# Shaping a nanobody against a helix-turn-helix regulator

The surface this nanobody covers centers on a short loop between two helices of a helix-turn-helix transcriptional regulator from Rhodobacterales. The helix before the loop is rich in basic side chains, the one after it mixes charged, polar and hydrophobic ones, and another helix borders the patch.

Target sequence: MNLARIRKLRGLNQRQLAEMIGVDASTIQRAETAHPSAKLETYRKCADALGVTVSDIFSDDRSAVEMEFLRAFRRVPSEKHQQLLALLALAEASGPEADQ

Starting nanobody: QVQLVESGGGLVQAGGSLRLSCAASGFTVGDYAMYWYRQAPGKEREWVAAILLGGDLTRYADSVKGRFTISRDNAKNTVYLQMNSLKPEDTAVYYCNVADANDNNPEYDYWGQGTQVTVSA

Folding the sequences together gives this model.
Amino acid sequence: MNLARIRKLRGLNQRQLAEMIGVDASTIQRAETAHPSAKLETYRKCADALGVTVSDIFSDDRSAVEMEFLRAFRRVPSEKHQQLLALLALAEASGPEADQ
Amino acid sequence: QVQLVESGGGLVQAGGSLRLSCAASGFTVGDYAMYWYRQAPGKEREWVAAILLGGDLTRYADSVKGRFTISRDNAKNTVYLQMNSLKPEDTAVYYCNVADANDNNPEYDYWGQGTQVTVSA
């Protein structure tokens, strides 16, 4: 759940996001904790307001470095993705992992 | 000291234009999301426009989309609201706002004194 992190990156507090999408601040708080009462429409409005997708809100927790890498990777033309993957494979190439 | 000072309001006929300014001091406008709100007599304050962090992403209330434009000039530490095709229902006091994105800290939530916009039929 990434809603609170994305909101803070855009510079909003909960009140400001709530006002932008026409809900109470408690509605934002419940959405950020994935409360069972939170509605999909609330997440859609948050995503639109924040300039992200609903998928970005619900993706697995990732470090800032992982998120920046994923964003950068998505901006690269798809025909170059294999070259990027080959570079990562080369960087990690040291044979089998870990002491056993 | 954080201060916000709005200016540029006035009386204008329907279909006219105004440009509001929000001069900021005590912080750099480029480091924070900045907001315009308005409050008409007898009504609750409503959000109008925002310029967010991350690529100067702009957002607008449905009632003003296509007519209002928010922008900022970092060299002058100022945020603008360009208001075109004004309607009598745009009559309100317009407020500039900045707040800390750290949740629910009401002590870091700053408002200007507002500037009156009056749109006559």

Numbering runs sequentially along each chain, with no antibody scheme. All structures and outcomes here are computed, so they are a model's predictions of binding rather than measurements. Each candidate is built on and compared with the best design so far, called the reference.

## CDR2 and its neighbors

We begin with L53F, L57Y and D109T. The binder's Leu53 lies against the target's Arg10 and Gly11, with a main-chain hydrogen bond to Arg10. Leu57 also leans on that arginine, while Asp109, in CDR3, forms a salt bridge with the target's Arg15. This candidate is far less likely to bind, by the model, and finds no reliable pose. Crowding by the rings or loss of the charge pair could be responsible.

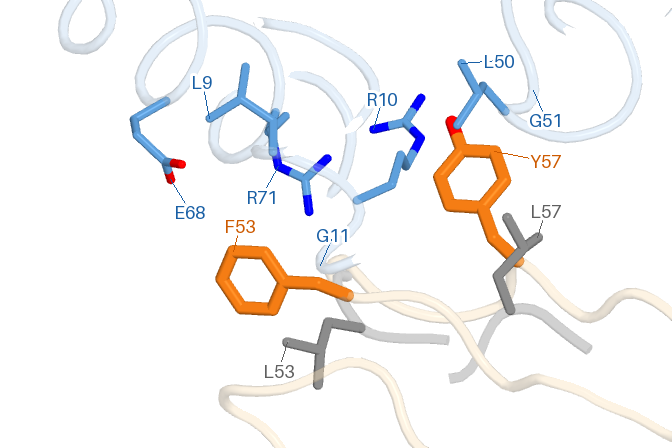
L53F and L57Y near the target's Leu9, Arg10 and Gly11, with old side chains gray, new ones orange and target residues blue. In every panel, a dashed line is a polar contact in that particular model; the text counts only contacts that most of the models share.

R59F comes alone. The binder's Arg59, in CDR2, rests on the target's Met20 and Ala49 and hydrogen-bonds to the backbone of Asp48 and Ala49. The substitution is predicted to be severely damaging, leaving no convincing complex. Phenylalanine offers hydrophobic surface but no side-chain hydrogen bonds, which suggests that packing alone is not enough here.

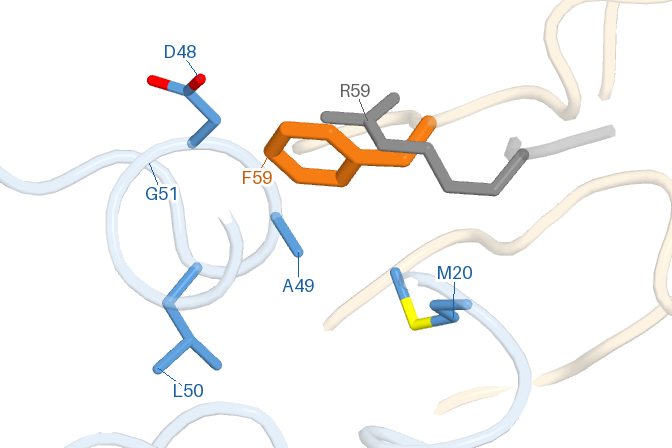
R59F beside the target's Met20, Asp48 and Ala49.

R59D, D103Y and D109T replace that same arginine, the binder's partner for Arg15, and CDR3's Asp103, which forms salt bridges with the target's Arg7 and Lys8. The combination ranks far worse, and the model cannot place it with confidence. Removing Arg59 may be explanation enough, though the lost charge pairs could contribute.

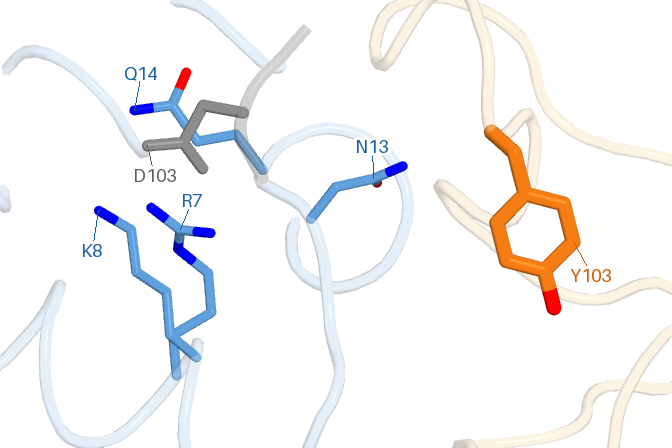
D103Y, laid onto the earlier pose, near the target's Arg7, Lys8, Asn13 and Gln14.

## Contacts around the target's central loop

The next candidate carries Y35L, L53W and D109Y. In CDR1, Tyr35 touches and hydrogen-bonds to the target's Gln16, while Leu53 sits at Arg10 and Gly11 and Asp109 pairs with Arg15. The model rates this design more likely to bind, and it becomes the reference.

Leu35 meets the target's Leu12, Gln16 and Met20, and the binder's Ala50 now reaches Met20 too. Trp53 keeps the old leucine's contacts. Tyr109 lies along Arg15 and Gln16 and hydrogen-bonds to Glu19, while Asp103 loses its bridge to Arg7. A closer hydrophobic fit around position 35 is a plausible reason, but no substitution is isolated.

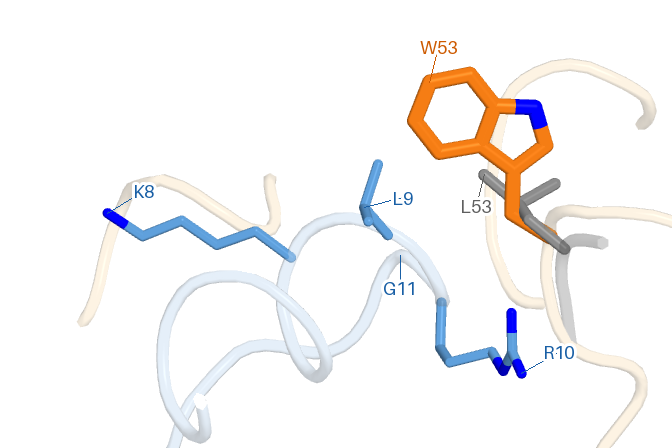
L53W next to the target's Leu9, Arg10 and Gly11.

L35G, A101M and N102Y follow. Besides the newly placed Leu35, they replace CDR3's Ala101, which covers the target's Gly11 and Leu12 and bonds to Arg7 through its backbone, and Asn102, which only grazes Lys8. The result ranks far worse, with no trustworthy pose. Glycine may leave a hollow, or the larger CDR3 side chains may not fit.

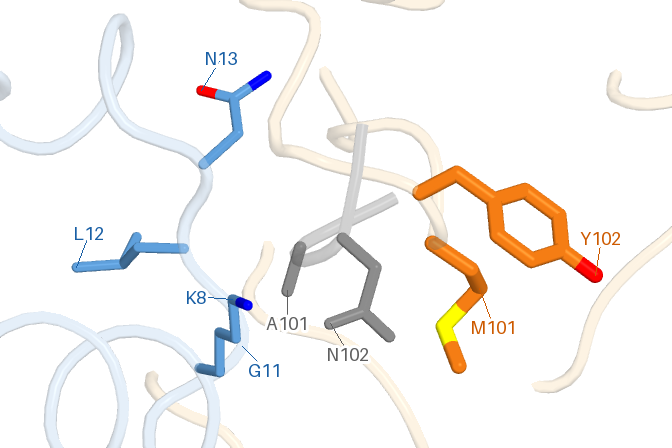
A101M and N102Y, laid onto the earlier pose, by the target's Lys8, Gly11, Leu12 and Asn13.

R59T, D103A and P106L pair a change to Arg59, at the target's Met20 and Ala49, with changes to CDR3 residues that merely brush Asn13 and Arg15, respectively. Predicted binding falls sharply. Leu106 settles against Arg15 and Ala103 stays marginal, while Thr59 hardly reaches Met20 or Ala49 and makes none of the arginine's hydrogen bonds. It is probably too short for the job.

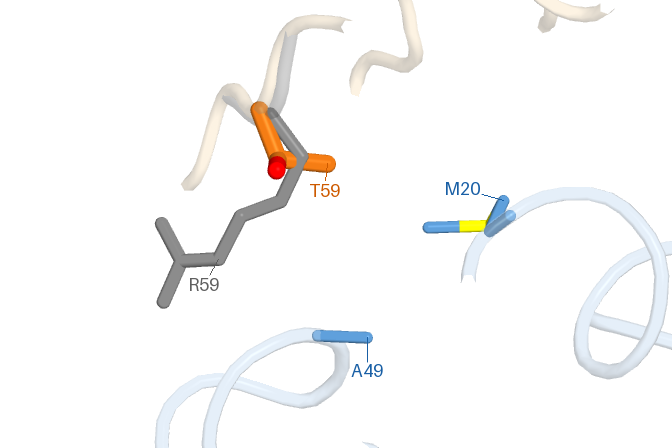
R59T near the target's Met20 and Ala49, with the old binder laid onto the new pose.

## Facing Arg10 and Arg15

L57P and Y109D change the binder's Leu57, which leans on the target's Arg10, and Tyr109, which contacts Arg15, Gln16 and Glu19. The pair is predicted to be advantageous and is carried forward. Asp109 restores the salt bridge with Arg15, and framework Tyr37 gains a hydrogen bond to that arginine. Pro57 scarcely touches Arg10, but Trp53 adds a backbone hydrogen bond to it. The charge pair may be the benefit, or proline may steady CDR2.

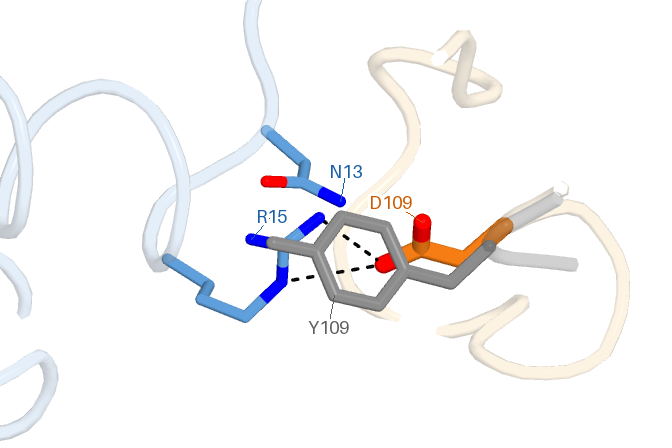
Y109D by the target's Asn13 and Arg15, with the old binder laid onto the new pose.

Next come G54D, A101W and D103S. The binder's Gly54 bonds through its backbone to the target's Arg10, Ala101 fits against Lys8, Gly11 and Leu12, and Asp103 skims Asn13. By the model, binding becomes much less likely. Trp101 keeps the alanine's contacts and adds the target's Arg71, but Asp54 has no stable contact and Trp53 loses a bond to Arg10. A disturbed CDR2 backbone may outweigh the extra packing.

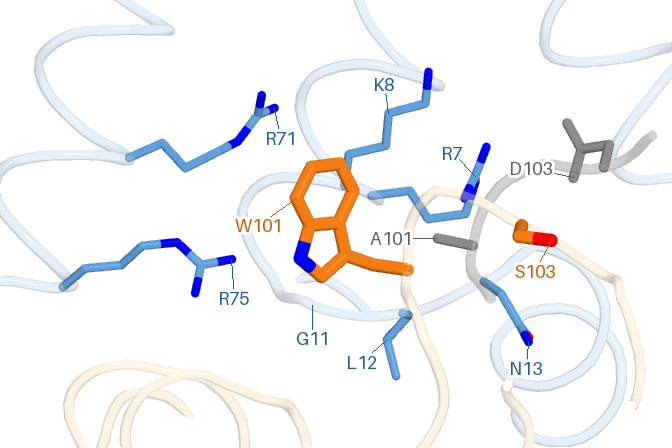
A101W and D103S among the target's Arg7, Lys8, Gly11, Leu12, Asn13 and Arg71.

R59K and N97Y alter the arginine at the target's Met20 and Ala49, along with CDR3's Asn97, which hydrogen-bonds to the target's Arg15 and Gln16. This candidate ranks far worse and yields no dependable pose. Lysine keeps the charge but may not reproduce arginine's hydrogen-bond geometry, and tyrosine may be too large at 97.

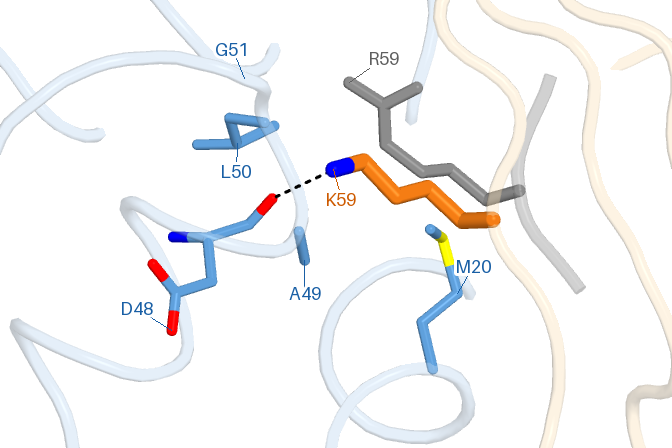
R59K beside the target's Met20, Asp48 and Ala49.

W53L, on its own, returns the starting residue to CDR2. In the reference, Trp53 lies on the target's Arg10 and holds it through backbone hydrogen bonds. The leucine version ranks better and takes over as the reference. It keeps those bonds and also packs on Gly11, suggesting that the smaller side chain sits more comfortably against the loop. An edit that arrives in a successful combination can still be improved upon.

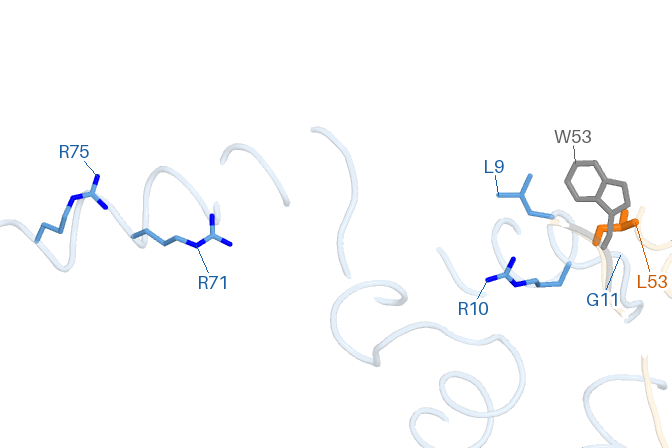
W53L against the target's Leu9, Arg10 and Gly11.

## Across the CDRs

L35F, L53H and D109E replace Leu35, on the target's Leu12 and Gln16; Leu53, on Arg10 and Gly11; and Asp109, paired with Arg15. Together they are predicted to be damaging. Phe35 adds Met20, His53 bonds to the backbone of Leu9, and Glu109 keeps the salt bridge while reaching Asn13. However, packing is lost between position 53 and Gly11, between the binder's Leu52 and Leu12, and between its Ala101 and Lys8. With such mixed changes, the contacts do not clearly explain the decline.

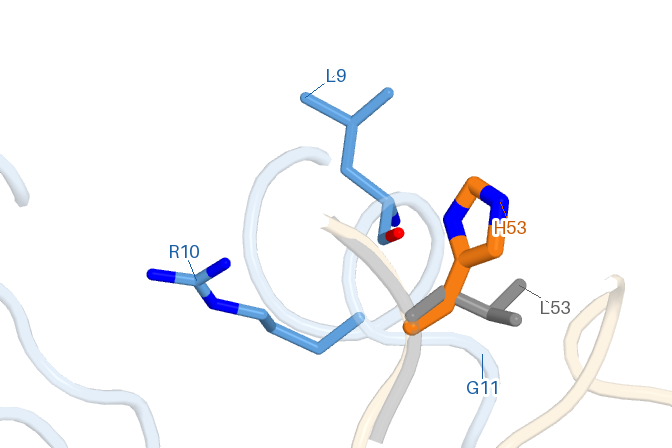
L53H near the target's Leu9, Arg10 and Gly11.

With R59N, A101F and D109A, the binder changes Arg59 at the target's Met20 and Ala49, Ala101 at Lys8, Gly11 and Leu12, and Asp109 at Arg15. The model finds it far less likely to bind. Asn59 still touches Met20 and bonds to the backbone of Asp48 and Ala49, but Phe101 and Ala109 make no lasting contact. The binder's Tyr37 and Asn97 also let go of Arg15, so the damage may lie largely around CDR3.

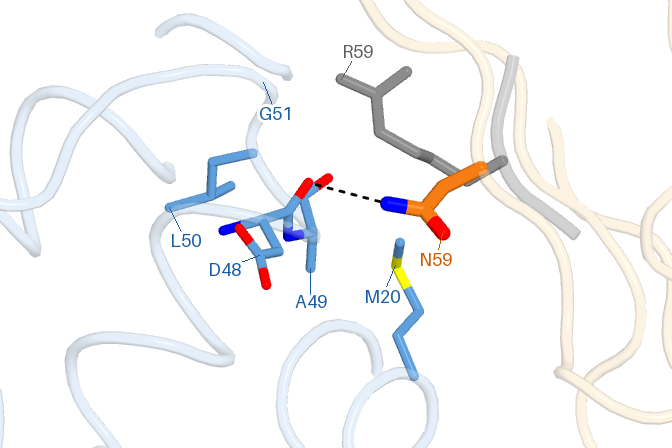
R59N beside the target's Met20, Asp48 and Ala49.

L35Y, N104S and D109Q involve the leucine on the target's Leu12 and Gln16, a CDR3 asparagine with no steady partner, and the aspartate at Arg15. They rank far worse. Tyr35 keeps the packing and bonds to Gln16, Ser104 stays free, and Gln109 offers Arg15 only a neutral hydrogen bond. In the framework, Tyr37 loses Arg15 and Arg45 loses its salt bridge with the target's Glu19. The weakened polar network is a likely cause, though tyrosine's bulk may contribute.

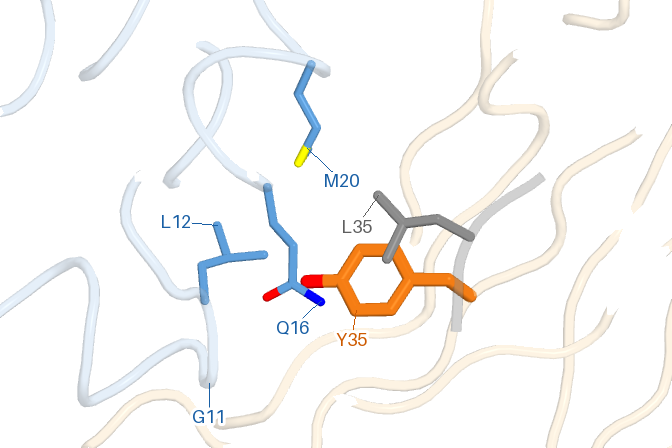
L35Y among the target's Gly11, Leu12, Gln16 and Met20.

## The loop tips and the target's Arg10

G54N, N102D and N104D change Gly54, whose backbone bonds to the target's Arg10, plus Asn102, barely touching Lys8, and the unengaged Asn104. The substitutions are predicted to be tolerated, ranking about level, and the reference stays. Asn54 preserves the bond to Arg10 and adds one to the backbone of Leu9. Neither aspartate finds a steady partner, which may be why they matter little.

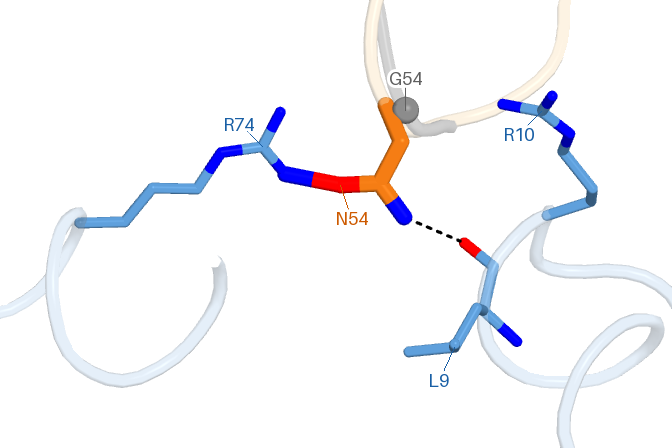
G54N near the target's Leu9 and Arg10, with the old binder laid onto the new pose.

L53Y and G54P replace the neighboring CDR2 residues whose backbones hold the target's Arg10. This candidate ranks worse. Tyr53 only skims the target's Leu9, Arg10 and Gly11, Pro54 rests on Leu9, and both positions lose their hydrogen bonds. Proline has no backbone NH and restricts loop shape, so it may be responsible, but the tyrosine is not tested separately.

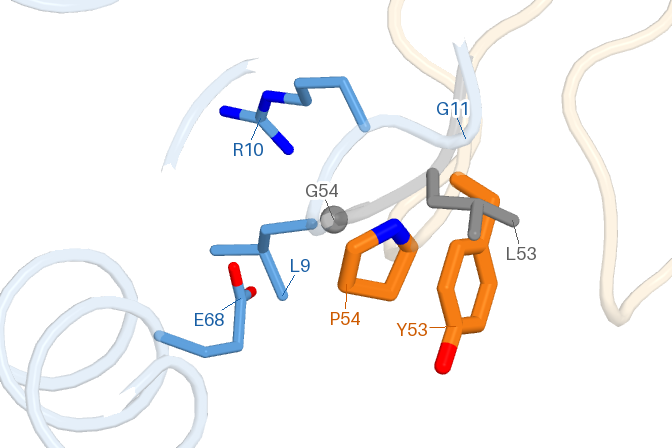
L53Y and G54P by the target's Leu9, Arg10 and Gly11, with the old binder laid onto the new pose.

A33T, L52Y and A99G touch every CDR. The binder's Ala33 sits on the target's Gly11, Leu52 on Arg10 and Leu12, and Ala99 lightly against Gly11, Asn13 and Gln16. The set is predicted to be strongly damaging. Thr33 bonds to the backbone of Arg10, Tyr52 to that of Ala49, and CDR3 gains backbone bonds to the target. Yet Leu53 loses its main-chain pairing with Arg10, Tyr37 loses Arg15, and Ala50 leaves Met20. The larger side chains may shift the binder out of its better fit.

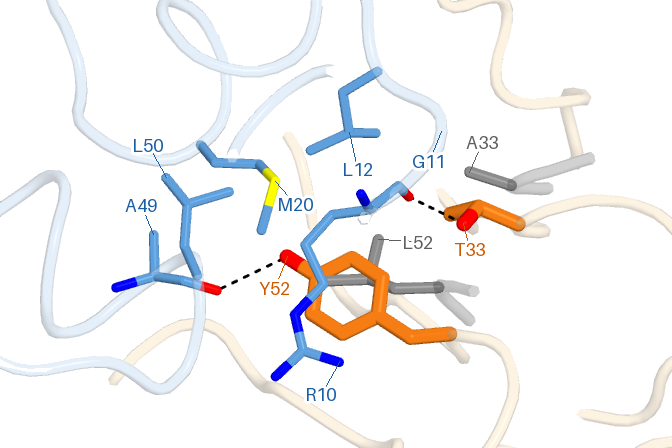
L52Y and A33T around the target's Arg10, Gly11, Leu12 and Ala49.

## What this surface asks of a binder

The best design overall is the reference produced by W53L. It differs from the start only by Y35L and L57P, ranks far better, and has a confidently predicted interface.

Final nanobody: QVQLVESGGGLVQAGGSLRLSCAASGFTVGDYAMLWYRQAPGKEREWVAAILLGGDPTRYADSVKGRFTISRDNAKNTVYLQMNSLKPEDTAVYYCNVADANDNNPEYDYWGQGTQVTVSA

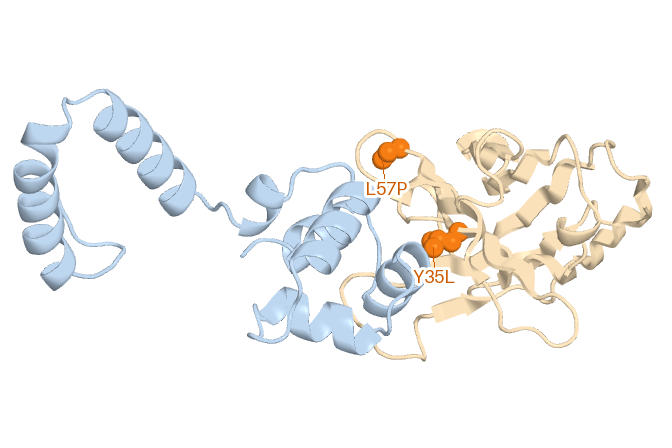
The final complex, with the target pale blue, the binder pale orange and side chains that differ from the start as orange spheres.

The predictions favor compact hydrophobic side chains around the target's central loop: binder leucines at 35, 52 and 53, and alanines at 33 and 101. They also favor a CDR2 backbone that can hydrogen-bond to the target's Arg10 from positions 53 and 54. Proline at 57 belongs to the best design, though its own contribution is unknown.

On either side, the favored contacts are more polar. The binder's Arg59 spans the target's Met20 and Ala49, and every candidate replacing it ranks far worse, although only phenylalanine is tested alone. The target's Arg15 is best met by an aspartate at 109, supported by Tyr37 and Asn97, while the binder's Arg45 pairs with Glu19. Positions 102 and 104 appear to have some freedom.

The predictions argue against replacing Arg59, against tryptophan in place of Leu53 and, less directly, against bulk at 101 or proline at 54. In this model, added contacts seldom help when the existing hold on the target's Arg10 or Arg15 is loosened.